The target is a virion protein from Gammaproteobacteria, or possibly one domain of it, and the binder is a helical minibinder of 90 residues.

Target sequence: MTLNSSQPRGLRNNNPGNLRGSDAFKWQGEMGRDNKDFVVFDTPENGLRALARILQTYRNRYGLNTIEGVLSRYAPPSENNTESYIKHAVRAMGLSRHTPLTGQDYPRLMAVIVAHENGQQPFSLAQLTEGYKRGFV

Starting binder: MKKEEKVSEEAYRKAMKAGRAFKKKVYKAAGSSDDELDELFFSFFQFVTSLFKKEGLSLDSAAAEFFRFFDRPFIKDDPEFARLMRRVLR

Predicted starting complex, target first:
């Protein structure tokens, strides 16, 4: 994957989850924010780690551990077609929207999020798994 | 066939009352840190999802219902509040 001006914002920013910044903390590798308040990361690895950390917060703090629960929070109806997002994940992962996610499922869910957010998914399973290990585990 | 999870009108009424109280607290705390706003949001989320769980929903389904409920009266109908909520939503 090559970062350039023709790529989606999330990929240009090394922020494949399209995460916004916070005044309460700074993400590992956070260099700043763009004009829409999306984080700019120094490397895609730190962007994937941050995405995984968000999913860990959903499970550990909010108790959300299914495609439906995670994506309802990640992509709420206010700015998303949440049902389309959920259907995308169900098809790509071969899971019911109600199935509790396992550790093996999270890198696959990250891939779906990257694909849905950016219109393309350029990361290998190894890269996604490493982000999961660093941010979620 | 329809497979939509629903909550009673009483649960929605209680959720709306809690939402109005939450909105008031957020406006009073608008100059506060993102951590303070996040704690208010988390408390509100827990309260409403507990109401929906009492109706028989799983936590994940209650969360889905919460975000459908929260969107219309609080996010779509109030852009200033929506801007504040972006500080605590992903």
């Amino acid at each position: 994957m090559t970062l350039n001006s023709s790529q989606p914002r999330g990929l240009r920013n090394n922020n494949p989850g399209n995460l916004r910044g916070s005044d309460a903390f700074k993400w590992q590798g956070e260099m700043g924010r763009d004009n829409k308040d999306f984080v700019v990361f120094d490397t895609p690895e730190n962007g994937l780690r941050a995405l995984a950390r968000i999913l860990q917060t959903y499970r550990n703090r909010y108790g959300l551990n299914t495609i439906e629960g995670v994506l309802s929070r990640y992509a709420p109806p206010s700015e998303n077609n949440t049902e389309s997002y959920i259907k995308h994940a169900v098809r790509a992962m071969g899971l019911s929207r109600h199935t509790p996610l396992t550790g093996q499922d999270y890198p696959r869910l990250m891939a779906v999020i990257v694909a849905h957010e950016n219109g393309q998914q350029p990361f290998s399973l190894a890269q996604l798994t490493e982000g999961y290990k660093r941010g979620f585990v | 066939m329809k497979k939509e999870e629903k909550v009673s009108e009483e649960a929605y009424r209680k959720a709306m009352k809690a939402g109005r109280a939450f909105k008031k607290k957020v406006y009073k705390a608008a100059g506060s840190s993102d951590d303070e706003l996040d704690e208010l949001f988390f408390s509100f989320f827990q309260f409403v999802t507990s109401l929906f769980k009492k109706e028989g929903l799983s936590l994940d389904s209650a969360a889905a219902e919460f975000f459908r409920f929260f969107d219309r009266p609080f996010i779509k109908d109030d852009p200033e509040f929506a801007r504040l909520m972006r500080r605590v939503l992903r």

The site centers on the target's helices and loops from Y58 to E79, flanked by the G17 to A24 loop and E117. All structures and outcomes here come from a model and are plausible but untested predictions. Each mutant alters the binder and is compared with the incumbent, the best design so far, which stays in place unless beaten.

Q: Hypothetically, would A63M make this binder worse or better at binding the target?

A: Worse, by prediction. The binder's A63, in helix 3, packs against the target's L64. Methionine reaches the target's G63 too, but the neighbors pay: the binder's L59 leaves G63, and its D60 loses a hydrogen bond to the target's N65 backbone. Despite new contacts elsewhere, the longer side chain seems to crowd a close fit.

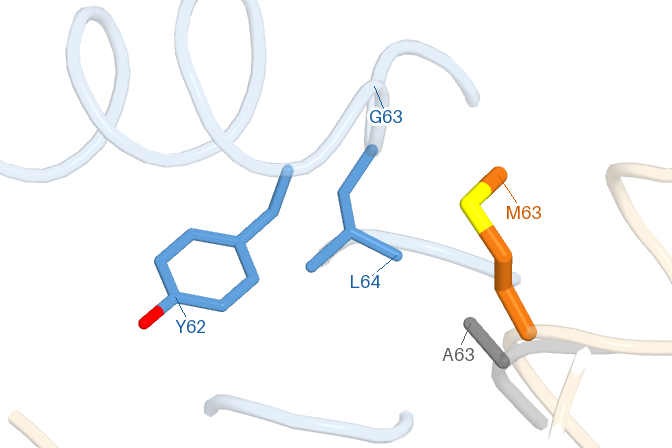
A63M by the target's Y62, G63 and L64, with the old side chain gray, the new one orange and target residues blue. In every panel, a dashed line is a polar contact in that particular model; the text follows the consensus of the predictions, so the two can differ.

Q: Suppose D60R were present. Would this become a poorer binder?

A: Yes, a far poorer one is predicted. The binder's D60, in helix 3, nestles against the target's L64, T66 and G69, hydrogen bonding to the N65 and T66 backbone and the T66 side chain. With arginine, no reliable binding arrangement emerges. A long, positive side chain probably cannot fit where a short one meets the backbone.

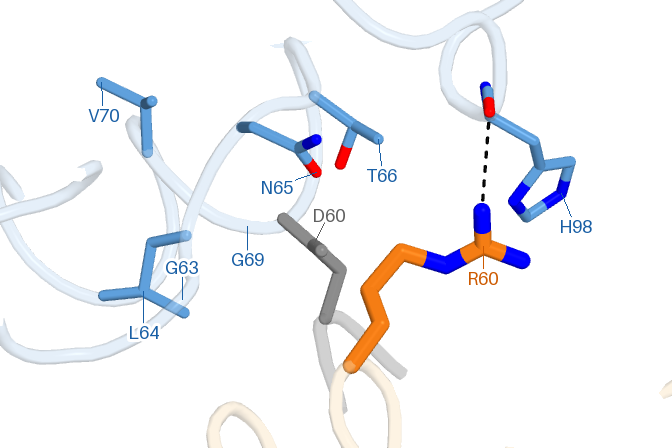
D60R with the target's G63 to T66, G69, V70 and H98.

Q: Put plainly, does D60N help or harm binding?

A: It helps, in the model. Asparagine keeps aspartate's hydrogen bonds and its packing on the target's T66 and G69, gives up L64, and adds a hydrogen bond to the target's N65 side chain. The likely advantage is an amide of nearly the same shape that can donate as well as accept. This mutant becomes the incumbent.

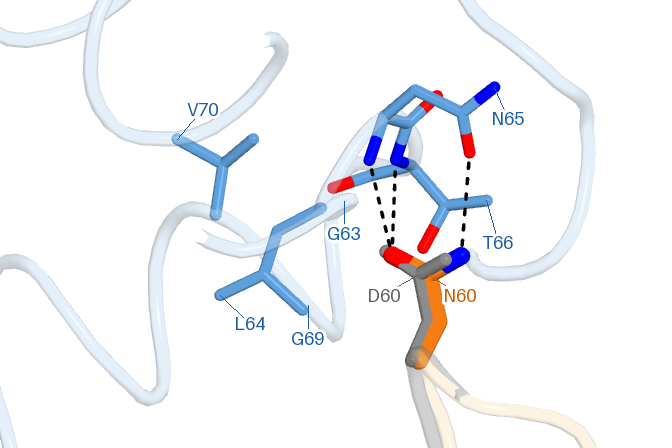
D60N with the target's G63 to T66, G69 and V70.

Q: Is D71N affinity-enhancing, affinity-reducing or neutral?

A: Strongly affinity-reducing, as computed. The binder's D71, in helix 3, rests on the target's P77 and S78 and can hydrogen bond to the S78 backbone. Asparagine only grazes S72 and P77, and the binder's N60 loses its bond to the target's T66 backbone. This loop apparently prefers a carboxylate, so a swap that works at one position need not transfer to another.

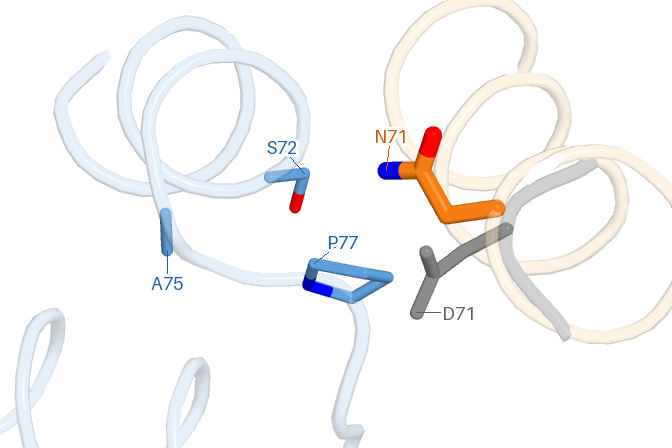
D71N near the target's S72, A75 and P77, with the old binder overlaid on the new pose.

Q: Does K3V weaken or strengthen association with the target?

A: It is predicted to strengthen it. Position 3 lies in a loop at the binder's N-terminus, where neither lysine nor valine holds a steady contact with the target, so contacts do not explain the gain. The incumbent now carries K3V+D60N.

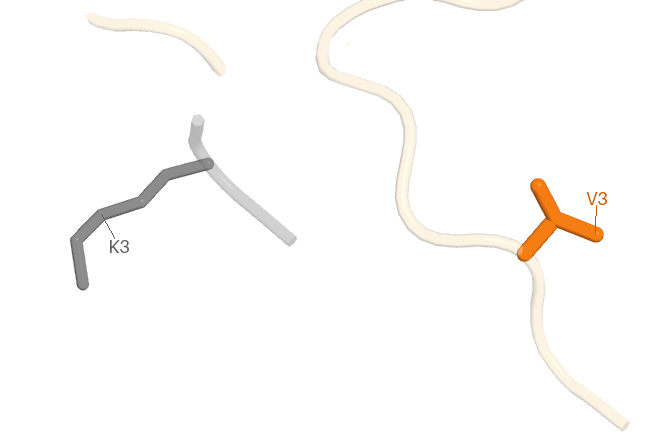
K3V, with the old binder overlaid on the new pose and no target residue near enough to draw.

Q: What happens to binding with A63N?

A: It likely drops sharply. Asparagine keeps alanine's contact with the target's L64 and adds hydrogen bonds to the Y62 and G63 backbone. Yet the binder's L59 again leaves the target's G63, and its N60 loses the bond to the T66 backbone. As with methionine, extra bulk seems to cost more than the new contacts return.

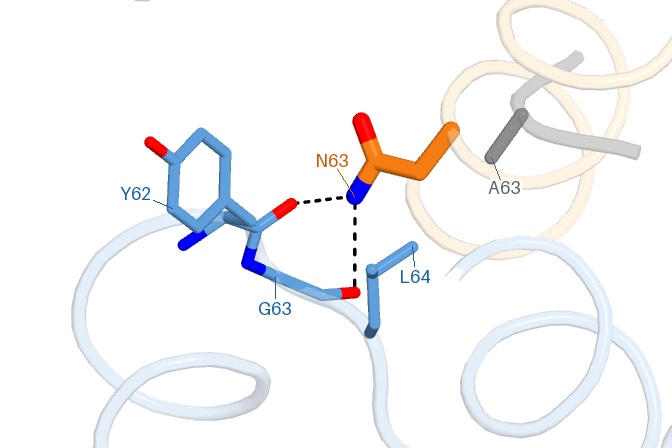
A63N by the target's Y62, G63 and L64.

Q: Hypothetically, would F67Y make binding worse or better?

A: Neither, by prediction. The binder's F67, in helix 3, lies against the target's S72, R73 and P76. Tyrosine preserves that packing and adds a hydrogen bond to R73, which may merely repay the hydroxyl's lost bonds to water. The incumbent keeps phenylalanine.

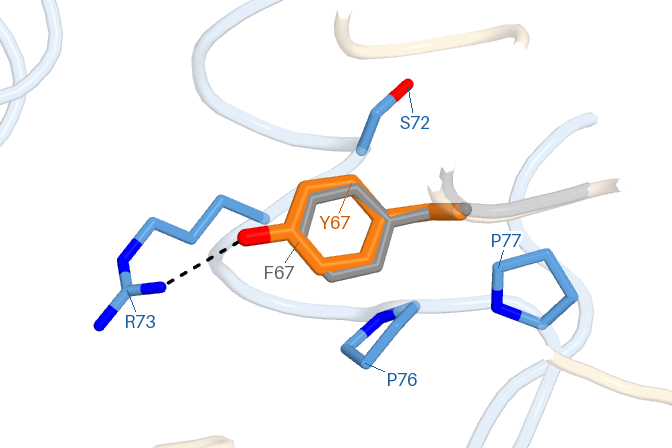
F67Y with the target's S72, R73, P76 and P77.

Q: Suppose L59S were present. Would this become a poorer binder?

A: Yes, the model expects a much poorer one. The binder's L59, in helix 3, covers the target's G63, whereas serine makes no lasting contact. The binder shifts, and its D34 loses its hydrogen bonds to the target's D23. Glycine leaves backbone exposed, and leucine's nonpolar bulk plausibly fills that space and steadies the binder.

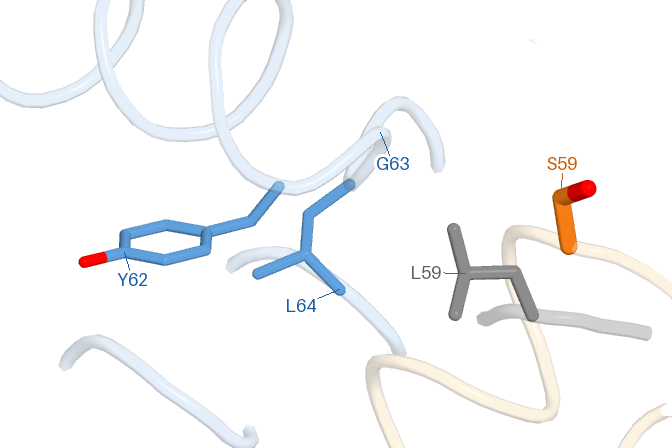
L59S by the target's Y62, G63 and L64.

Q: Put plainly, does A63K help or harm binding?

A: It harms predicted binding greatly. Like asparagine, lysine touches the target's L64 and hydrogen bonds to the Y62 and G63 backbone. Other contacts form too, but the binder's D34 loses its bonds to the target's D23. Nonpolar, polar and charged replacements all trail alanine, which points to size as the shared problem.

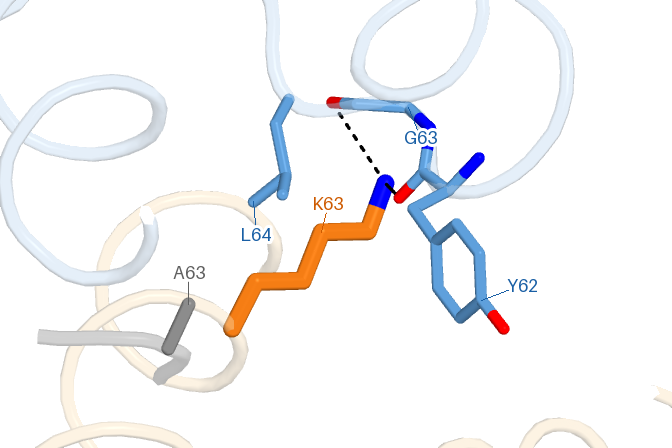
A63K by the target's Y62, G63 and L64.

Q: Is D34N affinity-enhancing, affinity-reducing or neutral?

A: Affinity-reducing, as computed. The binder's D34, in helix 2, packs and hydrogen bonds with the target's D23 despite their like charges. Asparagine removes that repulsion but also the bonds, and settles against the target's A24. The binder shifts, breaking the salt bridge from its E39 to the target's R61. Aspartate's bonds appear to be worth the charge penalty.

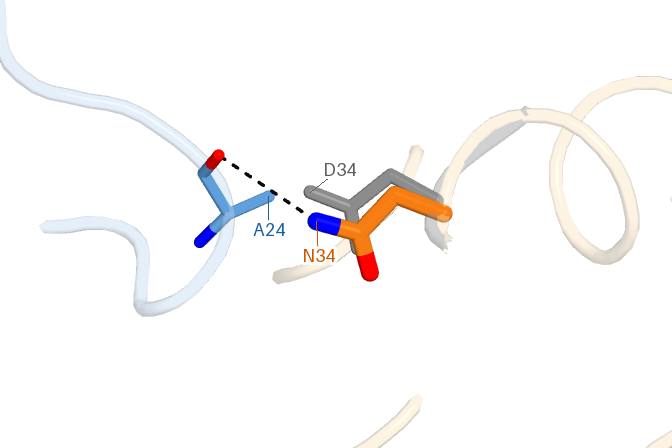
D34N near the target's A24, with the old binder overlaid on the new pose.

Q: Does N60K weaken or strengthen association with the target?

A: It is predicted to weaken it severely. The binder's N60 is hydrogen bonded to both backbone and side chain at the target's N65 and T66, while with lysine the model finds no convincing placement for the binder. As with arginine, the side chain is probably too long, and its charge may add to the cost.

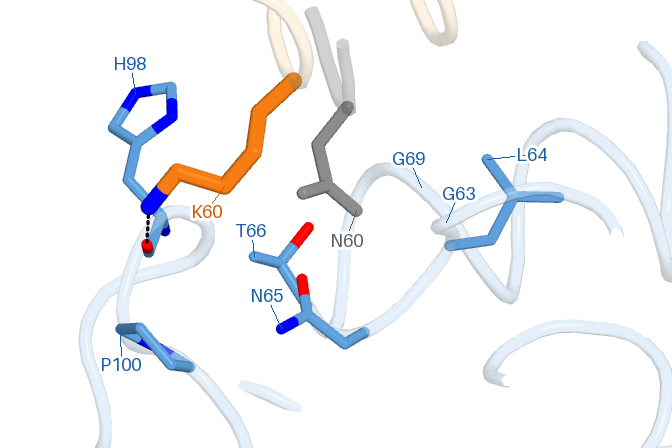
N60K with the target's G63 to T66, G69, H98 and P100.

Q: What happens to binding with R68N?

A: It likely goes down. The binder's R68, in helix 3, only brushes the target's P77, and so does asparagine, leaving the loss unexplained by contacts. Asparagine's weaker tendency to form helices is one possibility.

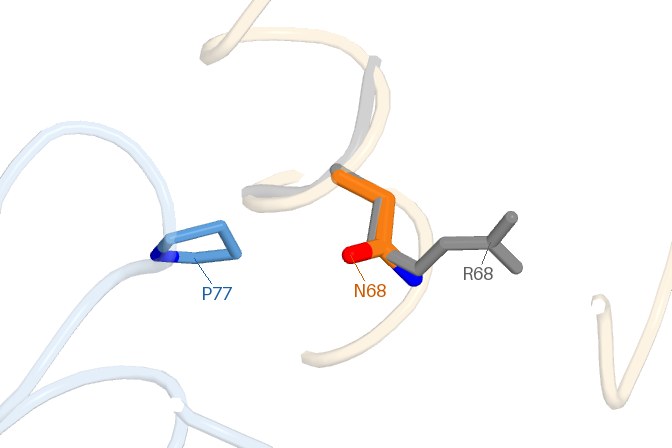
R68N near the target's P77.

Q: Hypothetically, would N60Y make binding worse or better?

A: Far worse, by prediction. Tyrosine replaces the small amide bonded to the target's N65 and T66 with a large ring, and no trustworthy complex results. Since tyrosine is uncharged, bulk is the simplest explanation it shares with arginine and lysine.

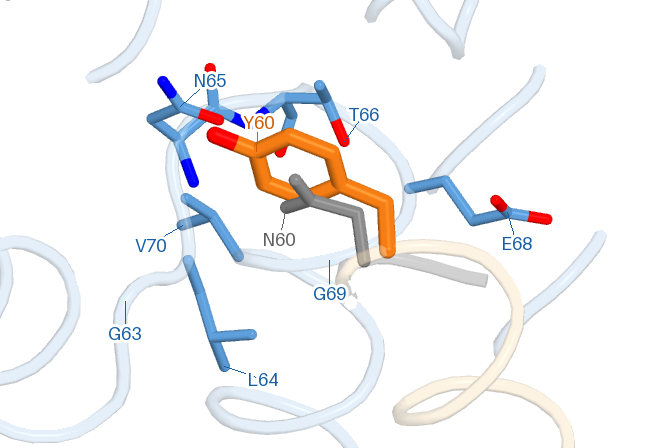
N60Y overlaid on the earlier design's pose, with the target's G63 to T66 and E68 to V70.

Q: Suppose D35Y were present. Would this become a poorer binder?

A: No, it is expected to be about as good. The binder's D35, in helix 2, leans on the target's A24, while tyrosine just skims D23 and A24. This edge contact seems to contribute little, and the incumbent keeps aspartate.

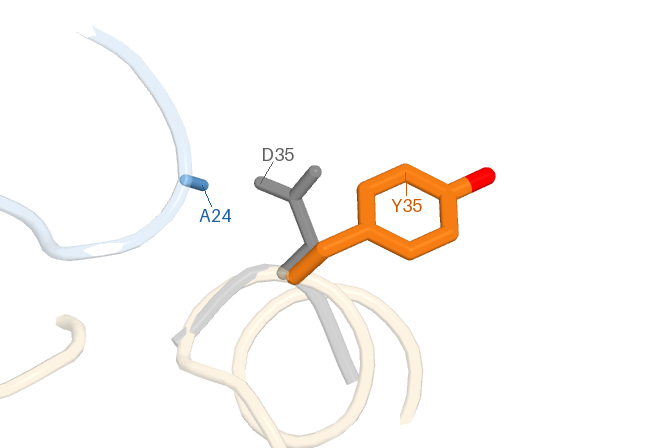
D35Y near the target's A24.

Q: Put plainly, does L89S help or harm binding?

A: Neither, really, in the model. The binder's L89, in its C-terminal loop, has only glancing contact with the target's R73, P76 and S78, and serine is similarly loose against R20. There is probably little packing to lose. The incumbent keeps leucine.

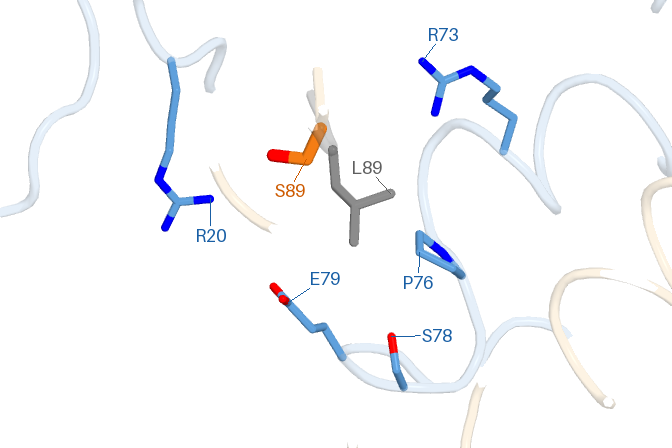
L89S with the target's R20, R73, P76, S78 and E79.

Q: Is R86S affinity-enhancing, affinity-reducing or neutral?

A: Affinity-reducing, as computed. The binder's R86, in helix 4, sits near the target's R20, another positive charge. Serine removes the pairing and scarcely reaches R20, so contacts do not account for the loss. Arginine may better support the end of its helix.

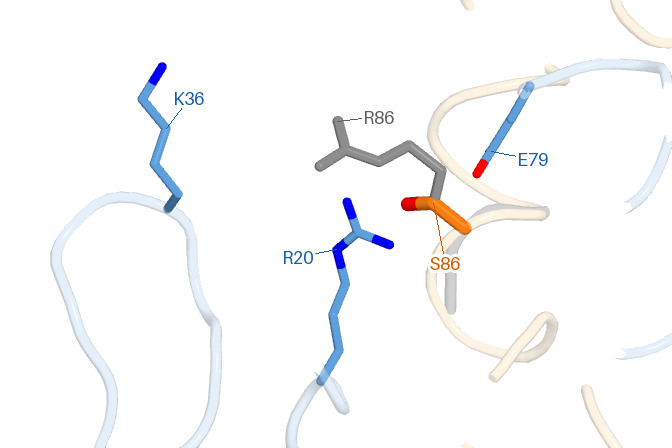
R86S with the target's R20, K36 and E79.

Q: Does D38Y weaken or strengthen association with the target?

A: It is predicted to weaken it. The binder's D38, in helix 2, forms a salt bridge with the target's R61. Tyrosine trades this for packing and a hydrogen bond with the target's Y62, apparently a poor exchange for the charge pair.

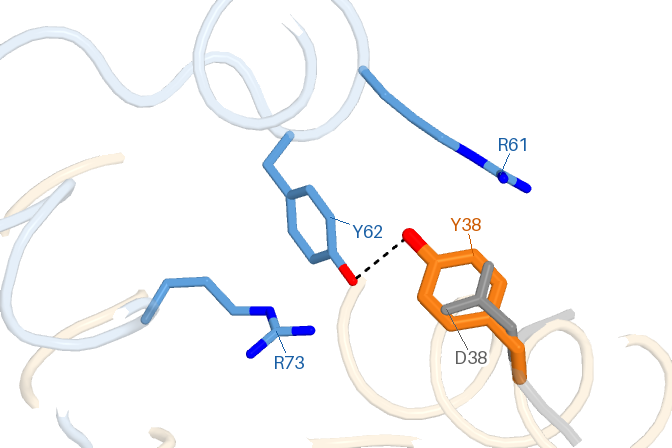
D38Y with the target's R61, Y62 and R73.

The best design overall is K3V+D60N, predicted to bind far better than the start, with a confidently modelled interface.

Final binder: MKVEEKVSEEAYRKAMKAGRAFKKKVYKAAGSSDDELDELFFSFFQFVTSLFKKEGLSLNSAAAEFFRFFDRPFIKDDPEFARLMRRVLR

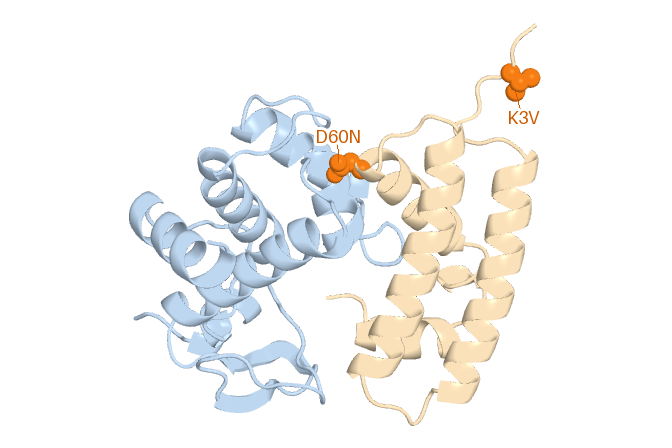
The final complex, with the target pale blue, the binder pale orange and the K3V+D60N side chains as orange spheres.

The predictions favor a close fit between the binder's helix 3 and the target's G63 to T66 stretch. That means leucine's nonpolar bulk at binder position 59, a compact hydrogen-bonding residue at 60, preferably asparagine, and a small alanine at 63. Further along, they favor phenylalanine or tyrosine at 67 against the target's R73 and P76, and aspartate at 71 beside P77 and S78.

In helix 2, they favor aspartate at 34 by the target's D23 and at 38 opposite R61. The binder's E39, F42 and F45 also meet the target's R61 and Y62 patch, its S61 bonds to E68, and its R90 pairs with E117, though no mutant tests these. Valine at 3 and arginines at 68 and 86 are preferred for unclear reasons, while 35 and 89 tolerate the changes tried.

The predictions advise against larger side chains at 60 or 63, shrinking 59, and neutralizing 34, 38 or 71. Nor do they reward adding a hydrogen bond or removing a like-charge pair when doing so disturbs the surrounding fit.